# Fitting a helical minibinder to an ESAT-6-like protein

The ESAT-6-like protein from Bacillota poses a problem of fit along a long, uneven surface. Its helices display a strip of leucine, methionine and aromatic side chains, interrupted by tyrosine hydroxyls and bordered by charges. A partner has to accommodate this mixed chemistry while preserving its own fold.

Target sequence: MAGSIMVEPAKLENAASKIDQQAADYESTYRKLFAEVDAMAAAWQGADNAAFTTQIKTFTTDFEKMTKLMRDYSEFLKLGAKAYRDAQNEVKTQASRL

Starting minibinder, 86 residues: LERLMRLIEDQTKAIAAIEKYANNKMVEVAKIMEEVPEESEEYKVAKRQYEILEMWAHVVDRLNDILDYLKELLAEVKKAMDEMNN

Backbone model:
Amino acid sequence: MAGSIMVEPAKLENAASKIDQQAADYESTYRKLFAEVDAMAAAWQGADNAAFTTQIKTFTTDFEKMTKLMRDYSEFLKLGAKAYRDAQNEVKTQASRL
Amino acid sequence: LERLMRLIEDQTKAIAAIEKYANNKMVEVAKIMEEVPEESEEYKVAKRQYEILEMWAHVVDRLNDILDYLKELLAEVKKAMDEMNN
């Protein structure tokens, strides 16, 4: 994990795009998981299975928080990339005046 | 930046707890499958629980990979920001 990513705003933008894609893929995956949990709860309504499905569903907020974290992280990277590009453009403008 | 660092730390703890639960529960469910007849209703439910826990473990592995990437990336961003201020 070299430190070169921070000198190239395009790498920040690519990282943000990768995170956005992973967030979408991850969200699709855990929604499928919870659909399977719901199907199991409907198929076997005994007390043991109800305890199992209820306990798994307590982690729903953690998965949703992870999705939000990934989207917030992507936004942070996009804003950082814009800041770097704005700073680079100021340097180019000053240099062109020389 | 500090908000993202705290959120990442909170998610690291939450994912570790989820991973521990999944591992412990898989052991419990596998023991039930060993103790009851394969044609029993109890076996069918336990087998399905185990299958769901395997899917769960896959999700957790994916989350750990993503979280490691986010941690490494945030460290590079923080280092670059500190260098700009100094």
């Amino acid at each position: 994990m070299a430190g070169s990513i921070m000198v190239e705003p395009a790498k920040l933008e690519n990282a943000a795009s990768k995170i956005d894609q992973q967030a979408a893929d991850y969200e699709s995956t855990y929604r499928k998981l919870f659909a399977e949990v719901d199907a199991m709860a409907a198929a076997w309504q005994g007390a043991d299975n109800a305890a199992f499905t209820t306990q798994i569903k307590t982690f729903t907020t953690d998965f949703e928080k992870m999705t939000k974290l990934m989207r917030d992280y992507s936004e942070f990277l996009k804003l950082g990339a814009k800041a770097y590009r704005d700073a680079q453009n100021e340097v180019k403008t000053q240099a062109s005046r020389l | 930046l500090e908000r993202l660092m705290r959120l990442i730390e909170d998610q690291t703890k939450a994912i570790a707890a989820i991973e521990k639960y999944a591992n412990n529960k898989m052991v419990e469910v596998a023991k039930i499958m060993e103790e009851v007849p394969e044609e029993s209703e109890e076996y069918k439910v336990a087998k399905r629980q185990y299958e769901i826990l395997e899917m769960w473990a896959h999700v957790v592995d994916r989350l750990n990979d993503i979280l490691d990437y986010l941690k490494e990336l945030l460290a590079e961003v923080k280092k670059a920001m500190d260098e700009m201020n100094n």

All structures and outcomes here were computed, with a structure prediction model judging each interface and no assay involved.

The starting binder laid two helices along the target. The first ran from the target's F76 past L69 and F59 to F52, and the second returned from the target's W44 loop past Y26 to Y73. Each edit was made in the binder, and each variant was compared with the running best from which it was built.

## 1. V59F

V59F scored about level with the starting design. In the binder's second helix, valine had touched the target's Y26 and F63. Phenylalanine kept both and also reached T29, Y30 and L33. The wider coverage brought no predicted benefit, and valine stayed.

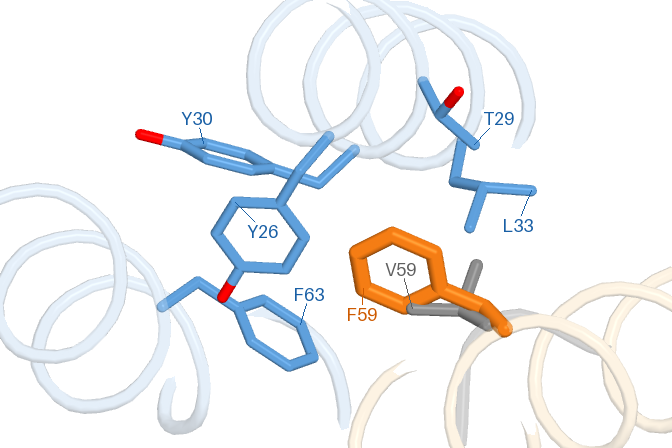
V59F, with the old side chain in gray, the new one in orange, and the target's Y26, T29, Y30, L33 and F63 in blue. Only one of the repeated predictions is pictured each time, with dashes for its possible hydrogen bonds; the text follows the consensus of the predictions, so the two can differ.

## 2. Q49V

Q49V was predicted to impair binding and was dropped. The glutamine, also in the second helix, had rested against the target's M40 and F52. The variant could not be placed reliably on the target, leaving no new contacts to interpret. Valine branches at its beta carbon, next to the backbone, which may have suited this helical position poorly.

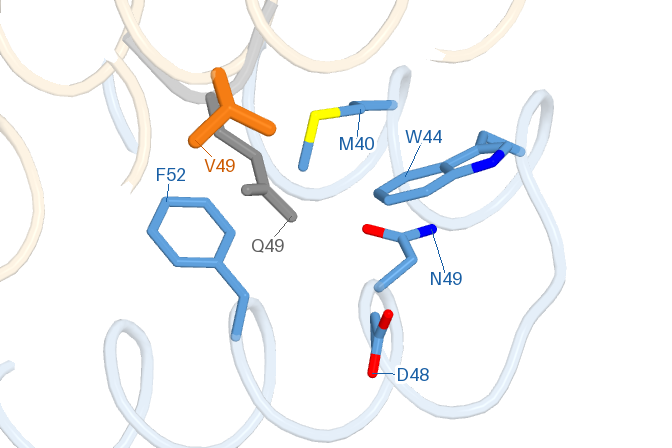
Q49V beside the target's M40, W44, D48, N49 and F52.

## 3. I52V

Predicted binding hardly changed with I52V. The binder's isoleucine had met the target's V37, M40 and F52, whereas valine, one carbon smaller, reached only F52. The extra contacts seemed dispensable, but removing them offered no advantage, so isoleucine remained.

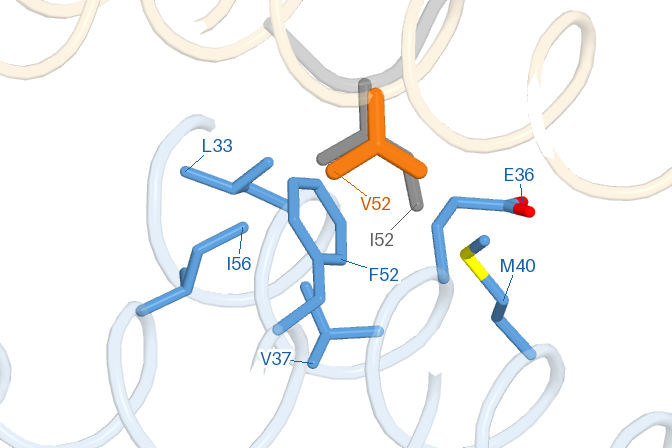
I52V among the target's V37, M40, F52 and neighbouring residues.

## 4. I52P

The I52P variant scored below the running best and was discarded. Where isoleucine had nestled against the target's V37, M40 and F52, proline yielded no trustworthy arrangement of the complex. Proline lacks the amide hydrogen needed for a helical hydrogen bond. Since valine had been tolerated, a disturbed helix was a likelier cause than lost bulk.

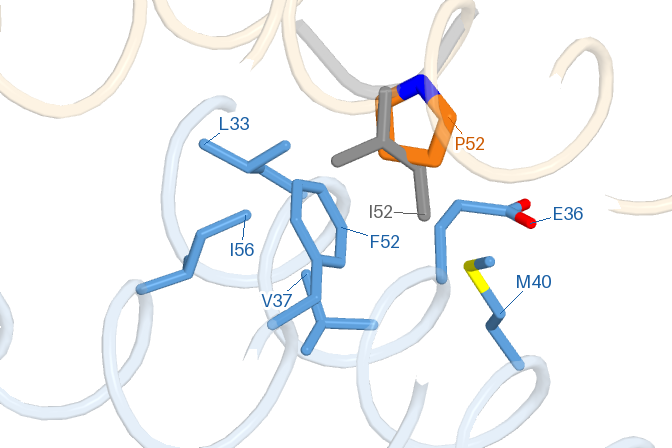
I52P laid onto the earlier design's pose, near the target's V37, M40 and F52.

## 5. Q49I

Q49I was predicted to diminish binding, leaving the starting design as the running best. Glutamine's contacts with the target's M40 and F52 again gave way to an uncertain binding geometry. Isoleucine shares valine's beta branch, so the two results suggested that this shape was unwelcome, even beside hydrophobic partners.

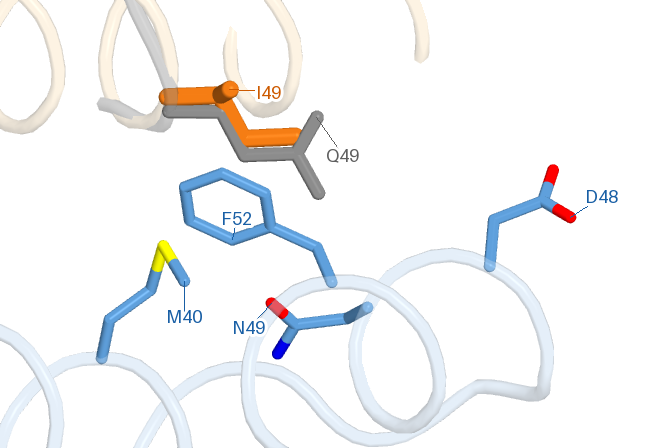
Q49I with the target's M40, D48, N49 and F52.

## 6. L74S

L74S scored far above the starting design and became the running best. Late in the second helix, leucine had leaned on the target's Y73 and shared a backbone hydrogen bond with it. Serine preserved that bond and exchanged the nonpolar contact for a hydrogen bond from its side chain. Nearby, the binder's L70 lost its backbone bond to the same tyrosine.

A tyrosine offers both a ring and a hydroxyl. The large gain suggested that this position was better used to pair with the hydroxyl than to press a bulky group against the residue.

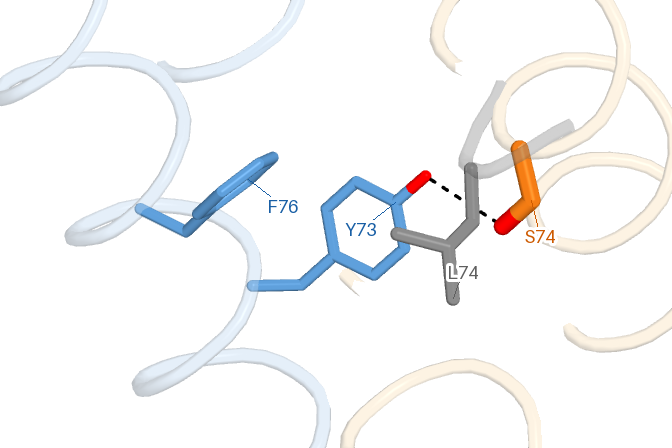
L74S next to the target's Y73 and F76.

## 7. L63S

Added to that design, L63S was predicted to improve binding and was carried forward. Leucine, midway along the second helix, had contacted the target's Y26, F63 and M66. Serine stayed against Y26 and formed a hydrogen bond to it.

The binder's I15, I18 and R62 gained contacts with the target's M66, F63 and Y26, respectively. A few others disappeared, including the salt bridge from the binder's R3 to the target's D72. The benefit may have come from the new hydrogen bond, from the first helix settling closer once leucine was gone, or from both.

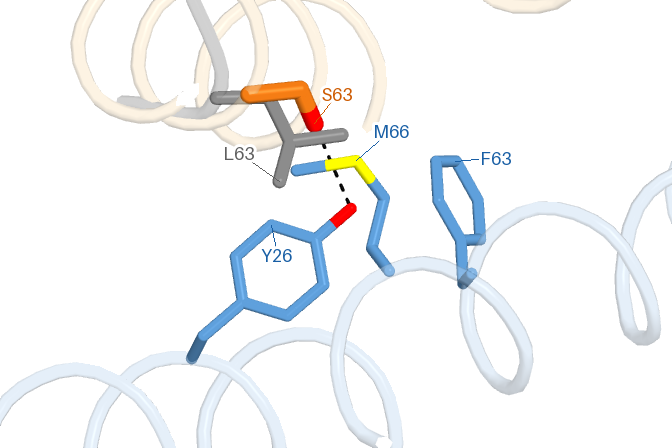
L63S facing the target's Y26, F63 and M66.

## 8. R3K

R3K left predicted binding essentially unchanged and was not kept. Near the start of the first helix, arginine by now only grazed the target's D72, and lysine found no stable partner. The binder's I18 also lost touch with the target's F63. Swapping positive groups at so marginal a contact apparently mattered little.

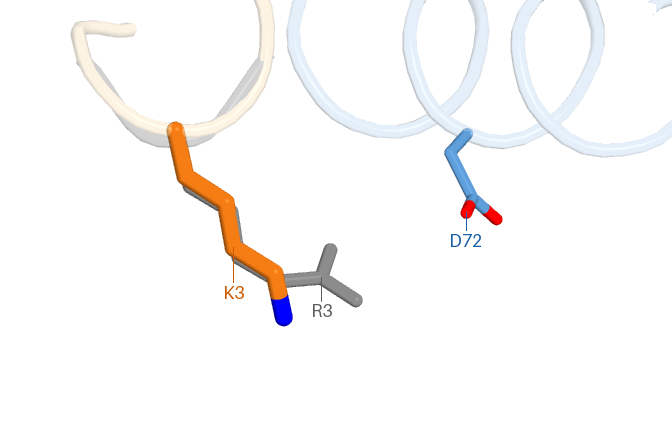
R3K near the target's D72.

## 9. L70Y

With L70Y, the design scored below the running best, so leucine was retained. It had lain against the target's L69 and Y73. Tyrosine instead met the target's I19, M70 and Y73 and formed a hydrogen bond to Q22, while the binder's neighbouring Y69 lost its contact with I19. The larger ring may have upset local packing by more than the new bond, and a restored salt bridge at the binder's R3, could repay.

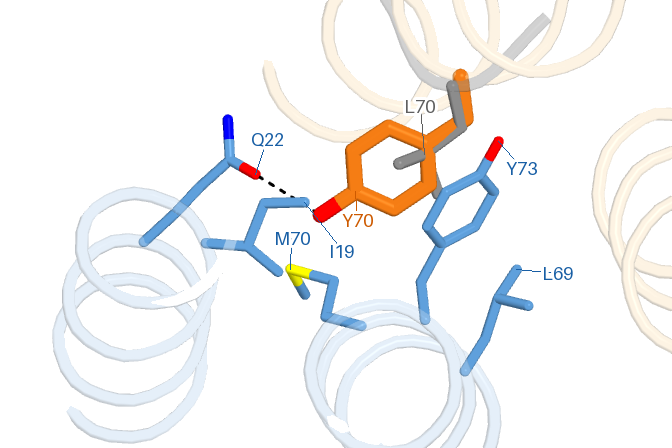
L70Y amid the target's I19, Q22, L69, M70 and Y73.

## 10. A14K

A14K made no appreciable difference to predicted binding, and alanine stayed. This first-helix residue had only brushed the target's D62. Lysine brought its positive charge near the target's K65, a potentially repulsive pairing. Its flexibility, and screening by water at the interface edge, may have limited any cost.

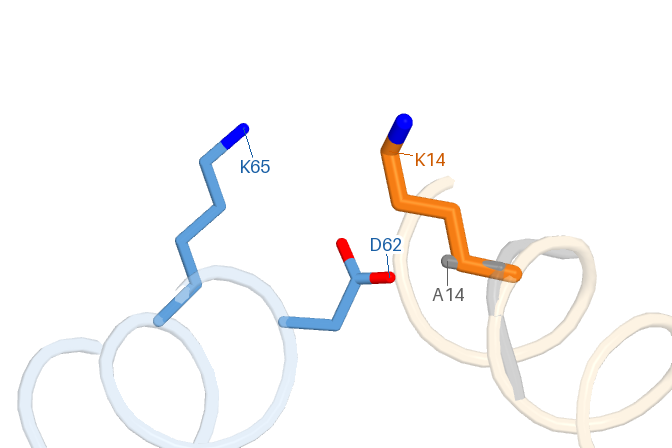
A14K alongside the target's D62 and K65.

## 11. S74W

S74W was predicted to impair binding and was set aside. Tryptophan retained the backbone hydrogen bond with the target's Y73 but lost the one made by serine's hydroxyl. The binder's L70 regained its backbone bond to that tyrosine, while its L4 parted from the target's D72. With both leucine and tryptophan faring worse than serine, the position appeared to favor a small hydrogen-bonding group.

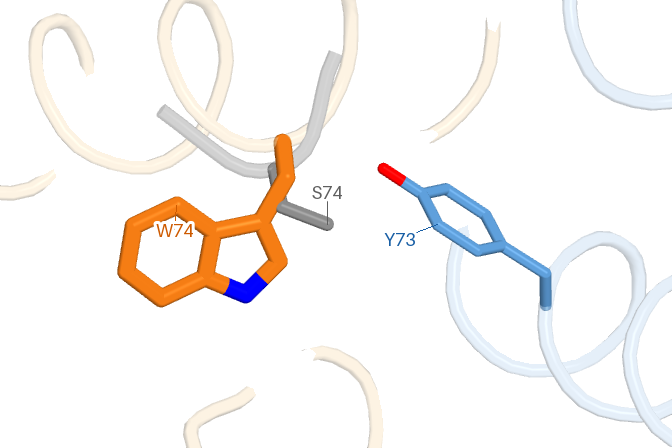
S74W beside the target's Y73.

## 12. M55K

The M55K variant scored on a par with the running best and did not replace it. Like methionine, lysine lay along the target's L33 and E36, and it added a salt bridge to E36. Exposed ion pairs often yield little because both charges give up contact with water, which could account for the tie.

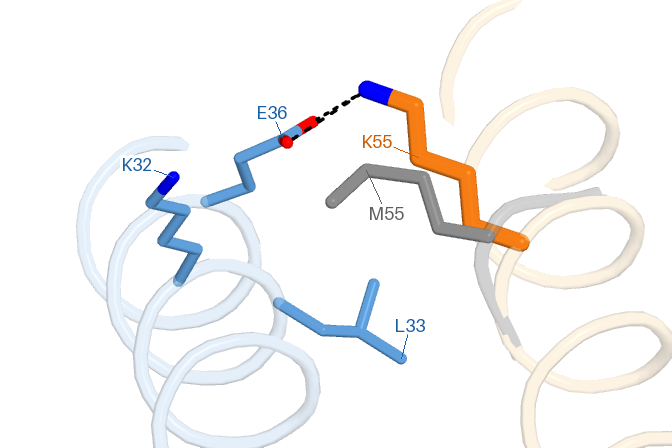
M55K with the target's K32, L33 and E36.

## 13. Q49W

Q49W was predicted neither to boost nor to diminish binding, so glutamine remained. Tryptophan kept the contacts with the target's M40 and F52, extended to its D48 and N49, and formed a hydrogen bond with the latter. Bulk was evidently tolerated. Unlike valine and isoleucine, glutamine and tryptophan lack a beta branch and carry a hydrogen-bond donor, and either feature might have mattered.

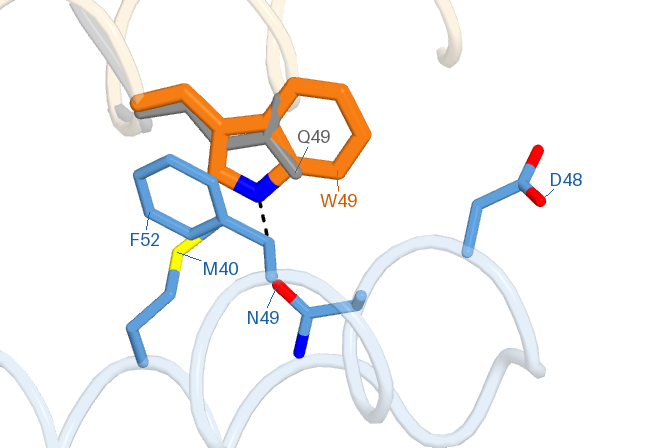
Q49W near the target's M40, D48, N49 and F52.

## 14. K25R

K25R scored much the same as the running best and was not adopted. Late in the first helix, lysine and arginine each rested on the target's F52. The edit preserved a long, positively charged side chain and its contact, consistent with the neutral result.

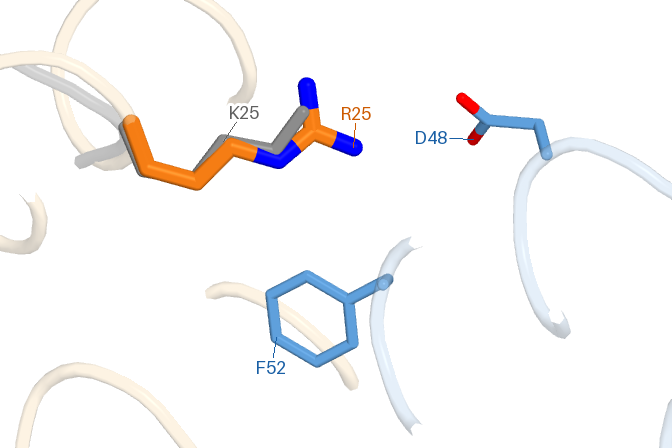
K25R next to the target's D48 and F52.

## 15. W56L

W56L was predicted to boost binding, and it joined the two serines in the running best. In the second helix, tryptophan had contacted the target's L33, I56, F59 and F63. Leucine kept all but I56. Meanwhile, the binder's I15 reached the target's F63, and the binder's V59 reached the target's T29. A smaller hydrophobic group probably served this oily patch while letting its neighbours approach more closely.

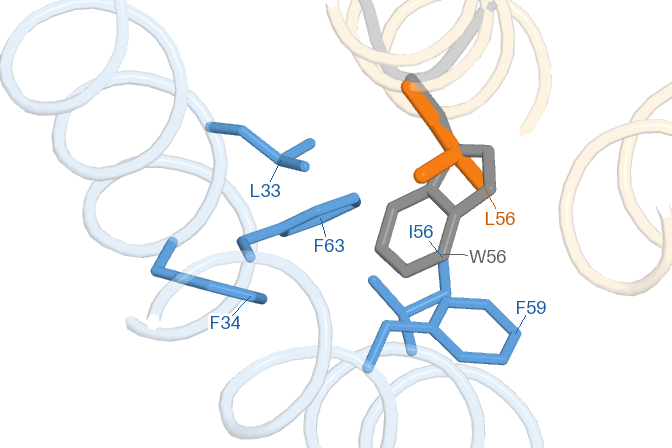
W56L among the target's L33, F34, I56, F59 and F63.

## 16. Q11A

Predicted binding held steady with Q11A, which was not carried forward. The first-helix glutamine had formed a hydrogen bond to the backbone of the target's D62 and lain across K65, M66 and L69. Alanine merely skimmed the last two. The contacts did not explain why this loss cost so little.

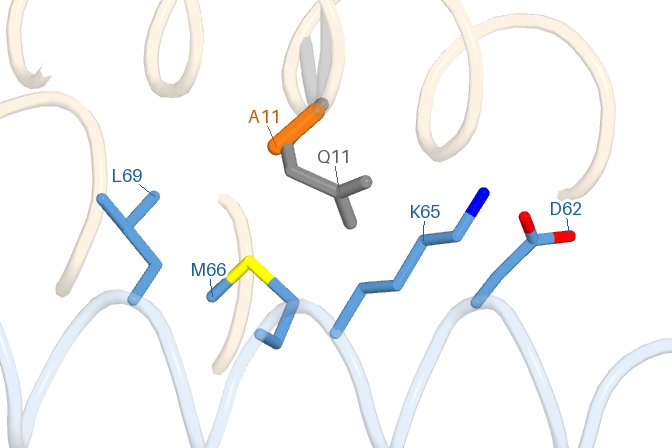
Q11A facing the target's D62, K65, M66 and L69.

## 17. L67Y

L67Y scored below the running best and was rejected. Leucine had sat against the target's M66, which tyrosine scarcely reached. Although the first helix gained some contacts, the binder's S63 lost its hydrogen bond to the target's Y26, and the binder's L4 and L70 separated from the target's F76 and L69, respectively. The ring may have shifted the helices out of their earlier fit.

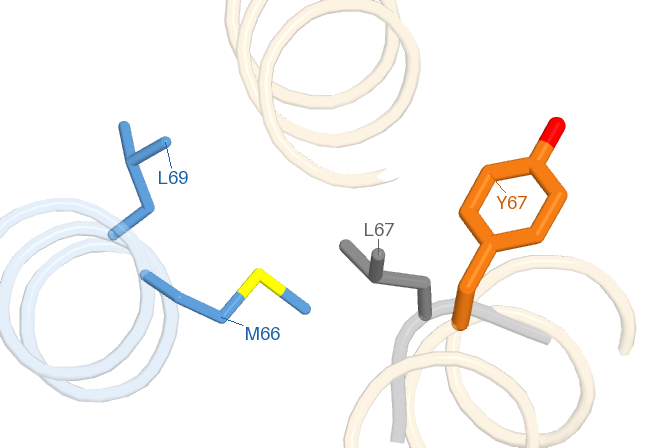
L67Y alongside the target's M66 and L69.

## 18. I52V

Repeated on the current running best, I52V again scored about level and was not kept. Isoleucine had touched the target's E36, V37, M40 and F52, while valine held only F52. Tolerance of the shorter side chain had thus survived the intervening edits.

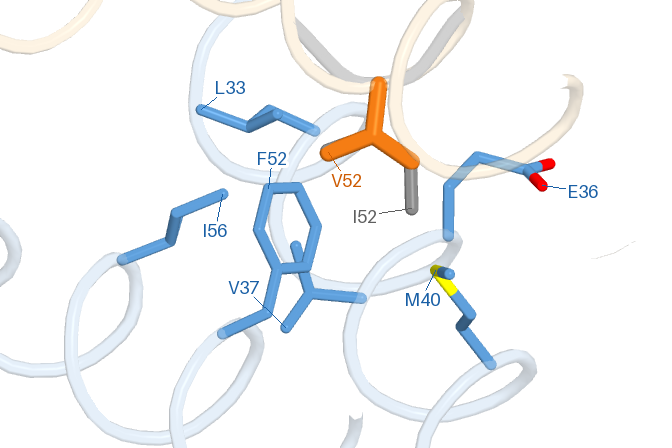
I52V with the target's E36, V37, M40, F52 and neighbouring residues.

## The overall best design

The best design was variant 15, which combined L74S, L63S and W56L. It scored far above the start, and its interface was predicted with confidence.

Final sequence: LERLMRLIEDQTKAIAAIEKYANNKMVEVAKIMEEVPEESEEYKVAKRQYEILEMLAHVVDRSNDILDYLKELSAEVKKAMDEMNN

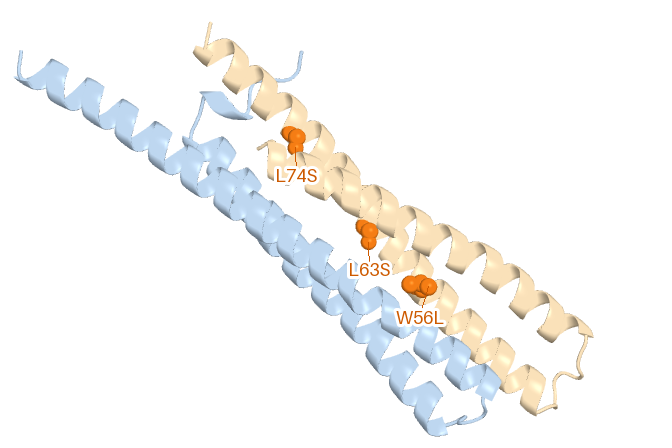
The whole final complex, with the target in pale blue, the binder in pale orange, and side chains that differ from the start as orange spheres.

## What the predictions favored

The predictions favored a hydrophobic binder face with small polar groups opposite two target tyrosines. Serine at binder position 74 paired with the target's Y73 and gave the largest gain, while serine at 63 paired with the target's Y26. Leucine was preferred to the aromatic alternatives tried at binder positions 56, 67 and 70, facing the target's central phenylalanines, M66 and Y73, respectively. The binder's L4, L7, I8, I15 and I18 supplied further modelled packing, though they were never varied.

Elsewhere in the binder, position 49 accepted glutamine or tryptophan, 52 accepted isoleucine or valine, and the edits at 3, 11, 14, 25, 55 and 59 made little difference. The choices to avoid were beta-branched residues at 49, proline at 52, leucine at 63, bulky groups at 74, and large rings at 56, 67 and 70. Extra contacts alone did not ensure better predicted binding: every gain came from a smaller side chain whose chemistry matched the target surface opposite it.